Changes to a minibinder against a HicB-like antitoxin

The target was a bacterial HicB-like antitoxin of toxin-antitoxin system domain-containing protein, possibly a single domain of it.

Target sequence: MESSIRKVKMRQVLTARIFQEDNWFVAQCLEVDVASQGETETEALNNLQEALELHFEPPCATVIPQLQKIEVEINAA

Starting minibinder: SVKNLDFRMRFKFRAAGNELAFMATSPEEIEREAEELIKELEKAGNKEAVEEVRRQLKERVKLFEKAKKYMEEYRASLQ

Structure prediction before any mutation:
Amino acid sequence: MESSIRKVKMRQVLTARIFQEDNWFVAQCLEVDVASQGETETEALNNLQEALELHFEPPCATVIPQLQKIEVEINAA
Amino acid sequence: SVKNLDFRMRFKFRAAGNELAFMATSPEEIEREAEELIKELEKAGNKEAVEEVRRQLKERVKLFEKAKKYMEEYRASLQ
């Protein structure tokens, strides 16, 4: 059995703007050009969080030390 | 260096107890994803779900266009 190891998340504070169109809510991230939608504000925000997590996962290699001693130099573009 | 990222919007279509989630950068991508779902629903013989997805598609393209326009206006205001 494996899978009791928790991943360390990179913490990032992002800003969302929400607006309503008919029965839909749209949540837009202001720092990255990503948006989402839902039938409620909460759903739209949850979907936005999922979209942002997918946006940052993929081959953009981000080394996040989760152990005790880690030195990282990241050239953020 | 400055990176420009295309506007992207996450959608969730729900029909017949199924959920399809995807990211789209254009109305054409939204339409393509919806047509793939429609093909599956047609194979299952669920005409009512097909109609539901088609109705949602019109609303989702409108949402995409409005969200994209708002983001473009926001970015312009930062210059």
């Amino acid at each position: 059995m494996e899978s009791s190891i928790r991943k360390v998340k990179m913490r990032q504070v992002l800003t969302a703007r929400i607006f309503q169109e008919d029965n839909w809510f749209v949540a837009q991230c202001l720092e990255v050009d990503v948006a989402s939608q839902g039938e409620t504000e909460t759903e739209a925000l949850n979907n936005l969080q999922e979209a942002l997590e997918l946006h940052f996962e993929p081959p953009c290699a981000t080394v996040i030390p989760q152990l005790q001693k880690i030195e990282v130099e990241i050239n953020a573009a | 260096s400055v990176k420009n990222l295309d506007f992207r919007m996450r959608f969730k279509f729900r029909a017949a107890g199924n959920e399809l989630a995807f990211m789209a950068t254009s109305p054409e991508e939204i339409e393509r994803e919806a047509e793939e779902l429609i093909k599956e629903l047609e194979k299952a013989g669920n005409k009512e779900a097909v109609e539901e997805v088609r109705r949602q598609l019109k609303e989702r393209v409108k949402l995409f266009e409005k969200a994209k326009k708002y983001m473009e206006e926001y970015r312009a205001s930062l210059q």

All structures and binding outcomes here are computer predictions, not measurements.

1. Computationally, the binder carrying F11S, E59V and M71V bound far less favorably than its parent, the starting design. In the parent, strand residue Phe11 lay against the target's Gln37, while on the second helix Glu59 hydrogen-bonded to target Trp24 and Met71 rested on target Gln28 and Asp33. The variant could not be placed reliably, and no single change could be blamed.

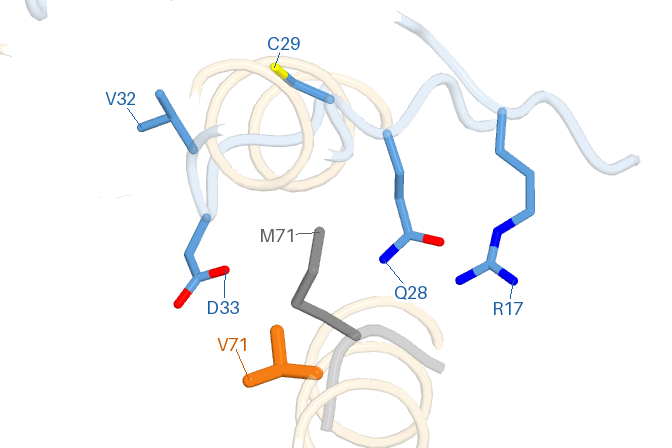
M71V overlaid on the parent's pose near target Gln28 and Asp33, with the old side chain gray, the new one orange and target residues blue. Here and below, any dashes link polar atoms that lie close in one sampled model; the discussion ignores those that don't recur across predictions.

2. Summary for R8G, Y70R and R75Y: a predicted setback. The parent's Arg8 paired its backbone with target Asp33 and Ala35, Tyr70 lay on target Phe19, and Arg75 formed a salt bridge with Asp33. Glycine can loosen a strand, but with three changes and no dependable pose, the cause stayed open.

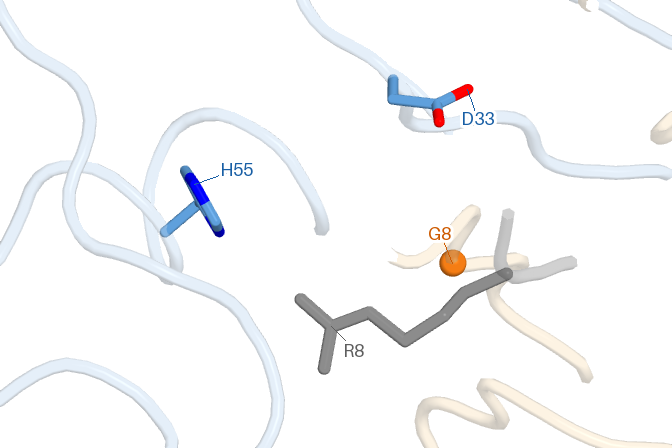
R8G with target Asp33 and His55.

3. F7L on the target: probable improvement in predicted binding. In the loop before the binder's first strand, phenylalanine had touched target Asp33 and Ala35, whereas leucine touched Asp33 and Val34. Binder Met23 also reached target Leu54. The smaller, flexible side chain may have fitted this strand edge better. This variant became the parent.

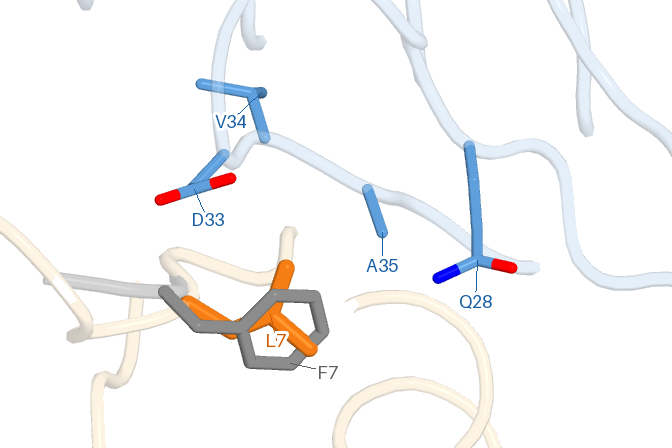
F7L with target Asp33, Val34 and Ala35.

4. With R14H and K66Y, affinity was estimated to be lower than the parent's. Strand residue 14 lost its salt bridge to target Glu43. On the helix, Tyr66 still lay against target Phe19 and Glu21, but lacked the lysine's salt bridge to Glu21. Either lost charge pair could have mattered.

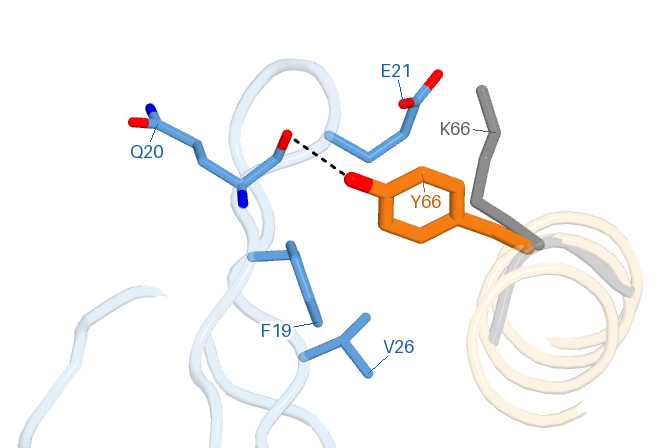
K66Y near target Phe19 and Glu21, with the old binder overlaid on the new pose.

5. In the calculations, the binder carrying R10L bound more favorably than the parent. Leucine gave up the arginine's salt bridge to target Glu50, kept the backbone pairing with Ala35, and settled against Asn47, Glu50 and Ala51 on the target's helix. A compact hydrophobic group apparently suited this spot between strand and helix better than a long charged one. The change was carried forward.

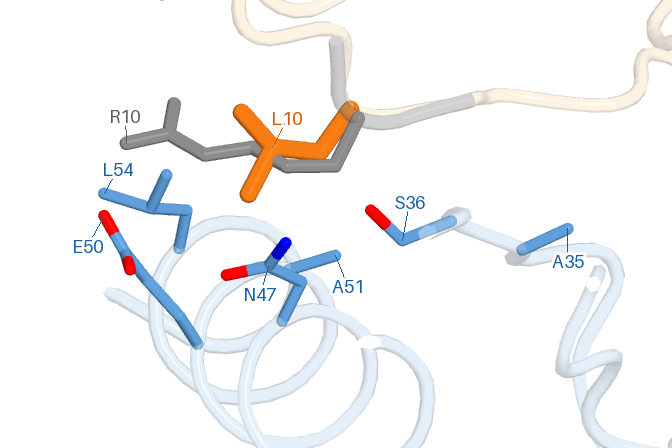
R10L with target Ala35, Asn47, Glu50 and Ala51.

6. Summary for E59P: a neutral change in the predictions, so the parent stayed. Glutamate's hydrogen bond and packing with target Trp24 disappeared, and proline made no lasting contact. Proline also tends to strain helices, so this tolerance suggested that Glu59 contributed little.

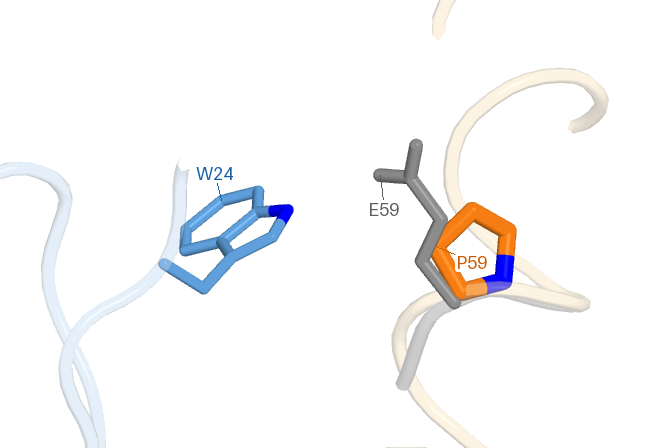
E59P with target Trp24.

7. D6F on the target: probable severe impairment of predicted binding. Asp6, in the binder's loop, had only grazed target Asp33, and the variant had no reliable pose. So faint a contact did not explain so large a loss.

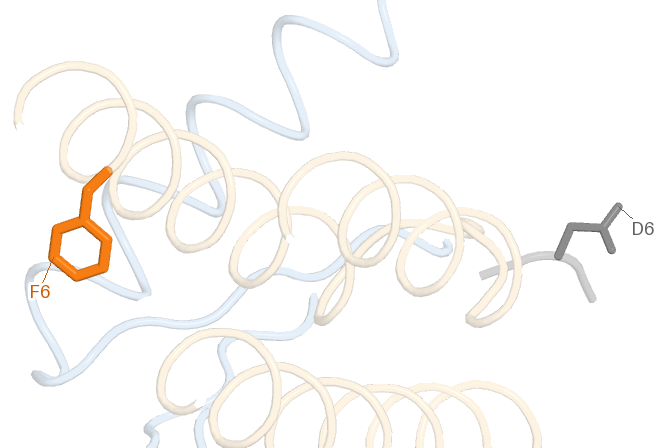
D6F overlaid on the parent's pose, with no target residue close enough to draw.

8. The M9I variant's affinity was estimated to be far lower than the parent's. From the binder's strand, methionine had stretched across target Ala35, Ser36 and Gln37, while isoleucine reached only Ala35. Binder Glu59 and Met71 also lost packing against the target. Both residues are hydrophobic, so the site probably needed methionine's length and unbranched shape.

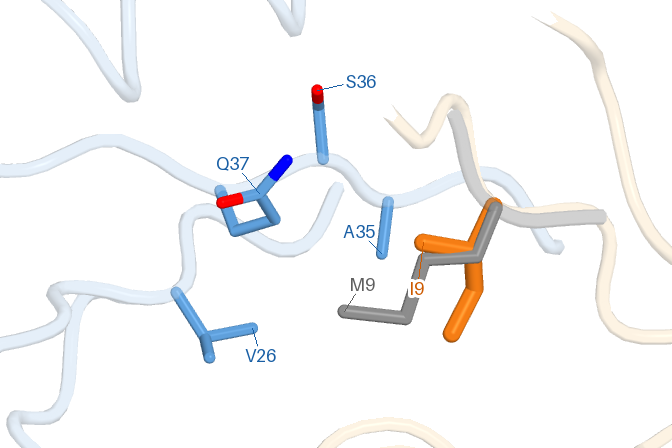
M9I with target Val26, Ala35, Ser36 and Gln37.

9. Computationally, the binder carrying R14Y, M23A and A67V bound much less favorably than the parent. Arg14 had paired with target Glu43, Met23 on the second strand had covered target Ala51 and Leu54, and helical Ala67 had made a backbone hydrogen bond to target Gln28. Lost charge, a cavity or crowding were all plausible, but no trustworthy pose emerged to distinguish them.

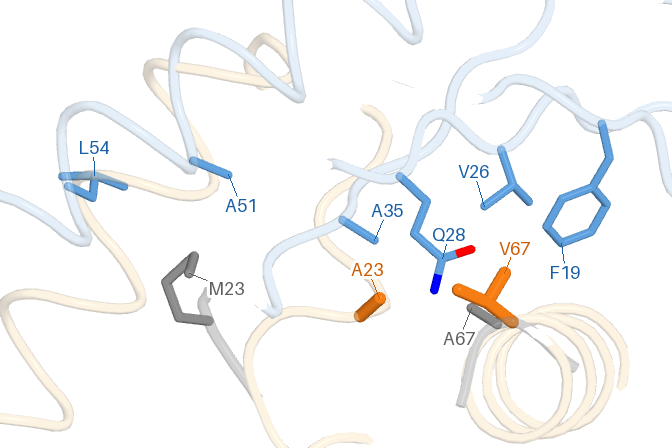
M23A and A67V overlaid on the parent's pose, with target Phe19, Gln28, Ala51 and Leu54.

10. Summary for D6N, R60F and M71Q: a predicted improvement. Asn6 brushed target Asp33 as aspartate had, and Phe60 took over the arginine's packing on target Trp24. Where Met71 had simply leaned on Asp33, glutamine hydrogen-bonded to target Gln28, Asp33 and the Cys29 backbone. An amide suits that polar patch, as a ring suits tryptophan, but the credit could not be divided. All three changes were kept.

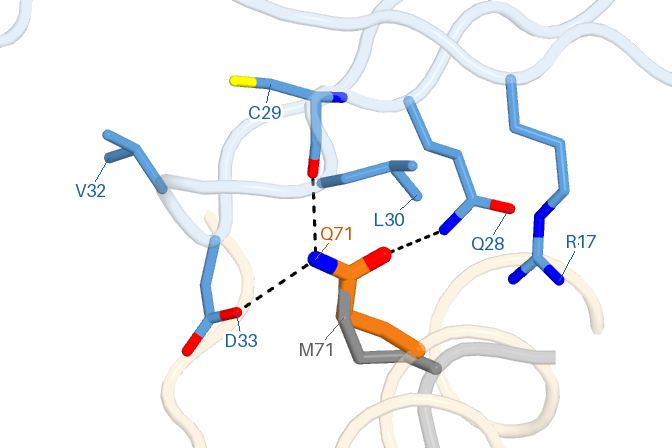
M71Q with target Gln28, Cys29 and Asp33.

11. K3E on the target: probably a wash for predicted binding. Neither lysine nor glutamate at this loop position engaged the target steadily, which was consistent with the charge reversal mattering little. The parent was retained.

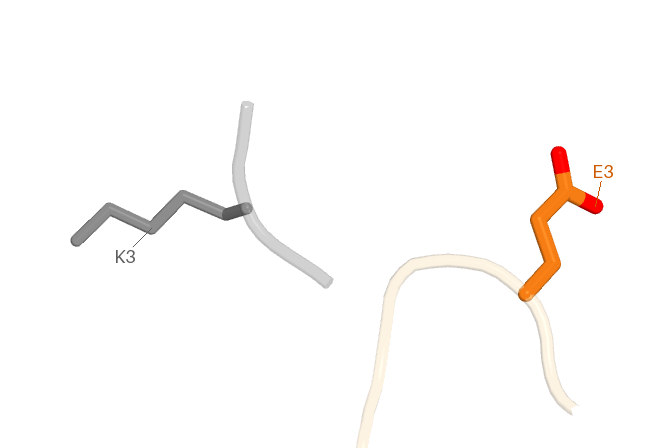
K3E, with the old binder overlaid on the new pose and no target residue near enough to show.

12. With K3E and Y70D, estimated affinity fell below the parent's. Glu3 again stayed clear of the target, and since K3E alone had been neutral, Y70D was the likely cause. Tyrosine had lain on target Phe19, with a backbone hydrogen bond to Arg17. Aspartate formed a salt bridge with Arg17 instead, while binder Ala67 and Gln71 lost contacts with target Gln28 and Cys29. The new charge may have unsettled its neighbors.

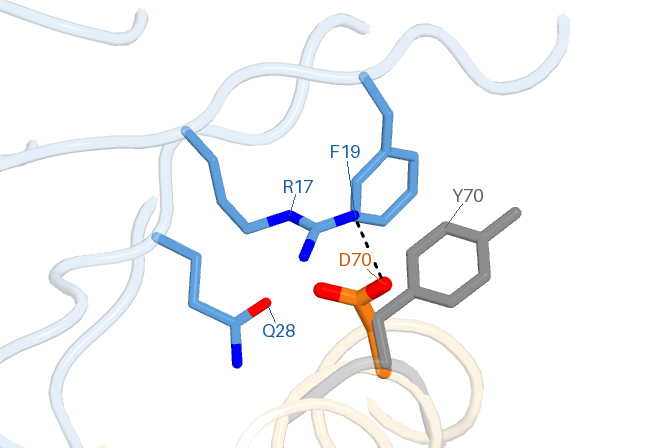
Y70D with target Arg17, Phe19 and Gln28.

13. As modelled, the binder carrying R32E and Q56K bound more favorably than the parent. Position 32, on the first helix, stayed off the target. On the second helix, Lys56 lay against target Trp24, which glutamine had not steadily reached. Lysine's long, positively charged chain suits an aromatic face, although R32E might also have helped, perhaps by complementing charges within the binder. Both changes went forward.

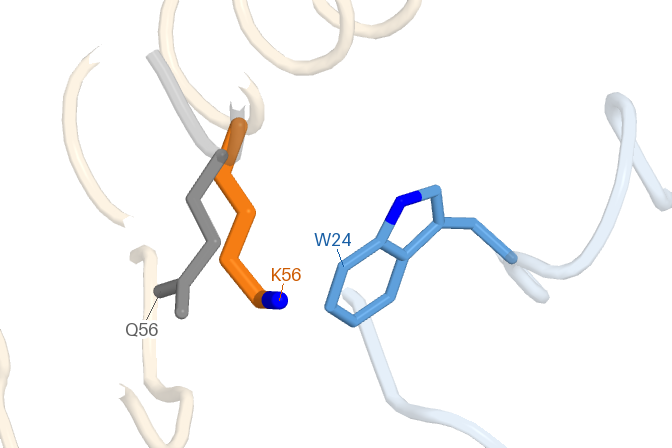
Q56K with target Trp24.

14. Summary for Y70N: no clear predicted change, and the parent stood. Tyrosine had packed against target Arg17 and Phe19, whereas asparagine only skimmed them and Gln28. The ring therefore seemed dispensable, and the earlier trouble with aspartate more likely came from its charge than its size.

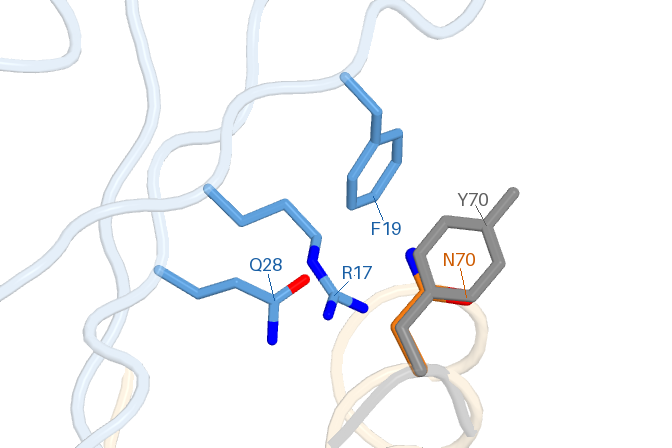
Y70N with target Arg17, Phe19 and Gln28.

15. L10A and K56F on the target: probable impairment of predicted binding. Ala10 kept the backbone bonds to target Ala35 and Ser36 but no longer reached Glu50 and Ala51. Phe56 still touched target Trp24, and binder Gln71 lost its bonds to Gln28 and Cys29. The space vacated by leucine was a plausible cause, though K56F was not tested separately.

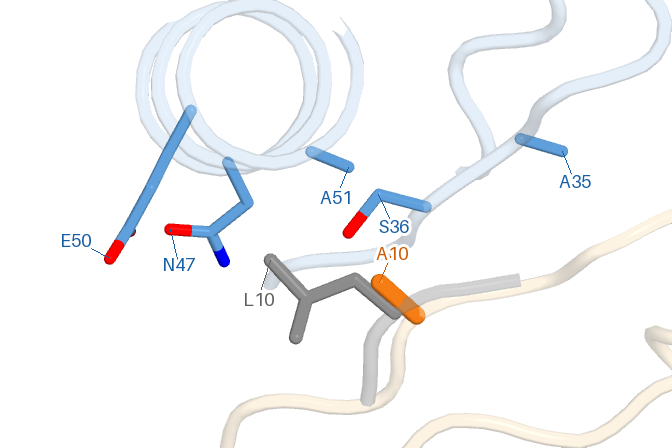
L10A with target Ala35, Ser36, Glu50 and Ala51.

16. With L7Y and K66L, affinity was estimated to be close to the parent's, and neither was adopted. Tyr7 traded contact with target Val34 for Ala35 and hydrogen-bonded to Gln28, while binder Gln71 lost its own bond to Gln28. Leu66 kept the packing on target Phe19 and Glu21 without the salt bridge. The effects may have been small, or may have cancelled.

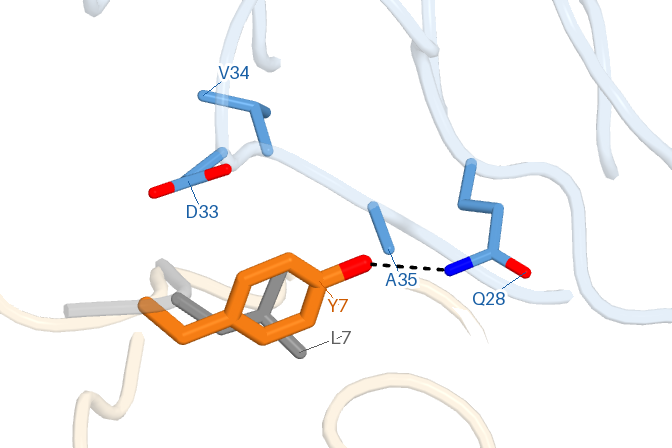
L7Y with target Gln28, Asp33, Val34 and Ala35.

17. Computationally, the binder carrying K12L, F13L and Y74L bound far less favorably than the parent. On the strand, Lys12 had touched target Asn47 and formed a salt bridge with Glu50, while Phe13 hardly met target Trp24. Helical Tyr74 had rested on target Leu30. Losing the charge or either ring might have hurt, but the variant's placement was too uncertain to tell.

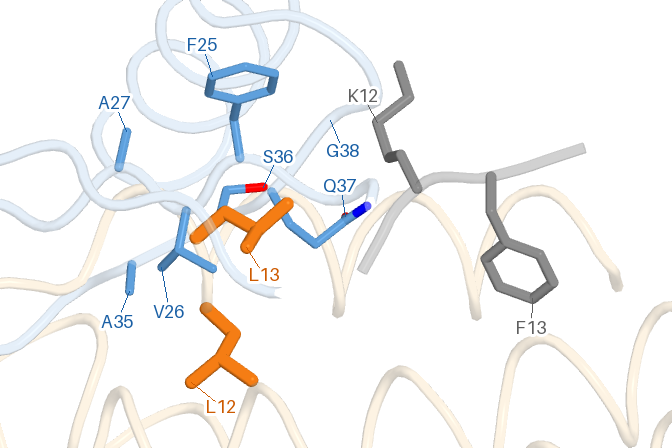
K12L and F13L overlaid on the parent's pose, with target Val26, Ser36 and Gln37.

18. Summary for R8H, F13Y and R75K: a predicted setback. His8 preserved the backbone pairing with target Asp33 and Ala35, and Tyr13 lost a marginal contact with Trp24. Lys75 kept the salt bridge to Asp33 but not the arginine's hydrogen bonds to the target's Leu30 and Glu31 backbone. These modest differences did not single out a cause.

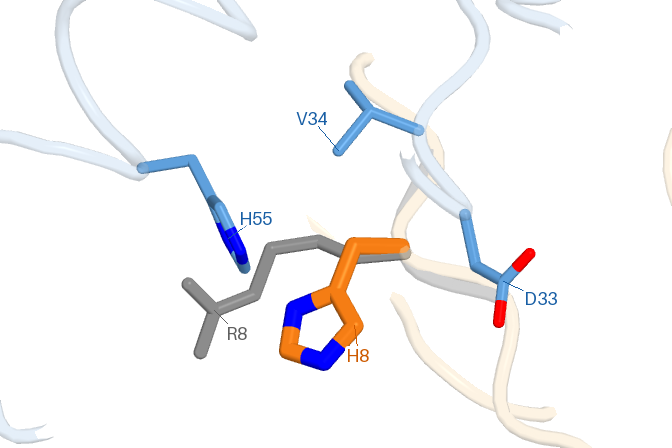
R8H with target Asp33, Val34 and His55.

19. R75H on the target: probably a wash in the predictions, leaving the parent in place. Histidine replaced the arginine's salt bridge and its bonds to the target backbone with a hydrogen bond to Asp33. Those arginine contacts thus looked optional, which suggested that the previous setback may have arisen at position 8 or 13.

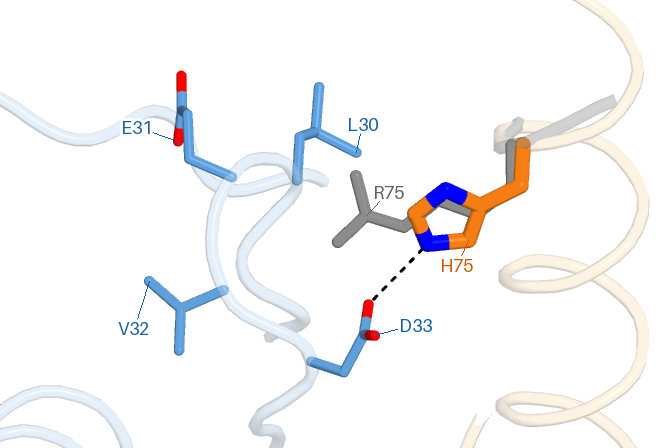
R75H with target Leu30, Glu31 and Asp33.

The best design came from variant 13 and carried D6N, F7L, R10L, R32E, Q56K, R60F and M71Q. It had a confidently modelled interface and was predicted to bind far better than the start.

Final sequence: SVKNLNLRMLFKFRAAGNELAFMATSPEEIEEEAEELIKELEKAGNKEAVEEVRRKLKEFVKLFEKAKKYQEEYRASLQ

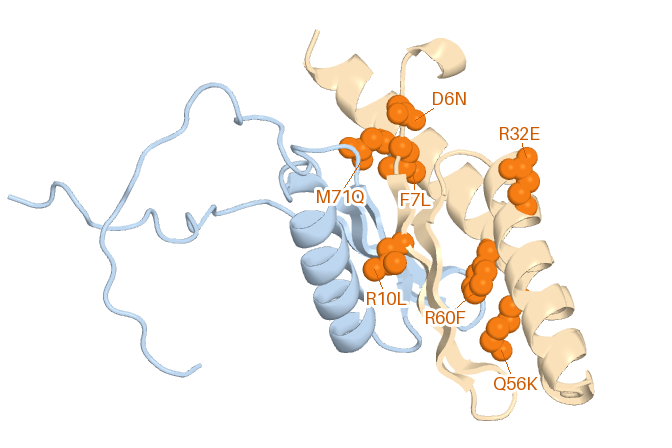
The final complex, with the target pale blue, the binder pale orange and side chains that differ from the start as orange spheres.

The predictions favored a binder that paired its strand, through residues 8, 10 and 12, with the target's edge from Asp33 to Gln37. The clearest side-chain preferences lay there: leucine at 7, long, unbranched methionine at 9, and leucine at 10 against the target's helix. Lys12 supplied a positive charge beside target Glu50.

The favored second helix covered the target's sheet, with Lys56, Phe60 and Leu63 around target Trp24, Lys62 and Lys66 beside Glu21, Tyr74 on Leu30, and the Gln71 amide bonding to Gln28, Cys29 and Asp33. Support for these choices came from contacts or grouped changes, so it was less direct. Positions 3 and 59 tolerated the substitutions tried, 70 accepted uncharged asparagine, and 75 accepted histidine.

The predictions argued against isoleucine at 9, phenylalanine at 6, aspartate at 70 and, less certainly, shrinking residue 10. They also cautioned against choosing side chains for salt bridges alone, since giving one up at 10 accompanied a gain and adding one at 70 accompanied a loss.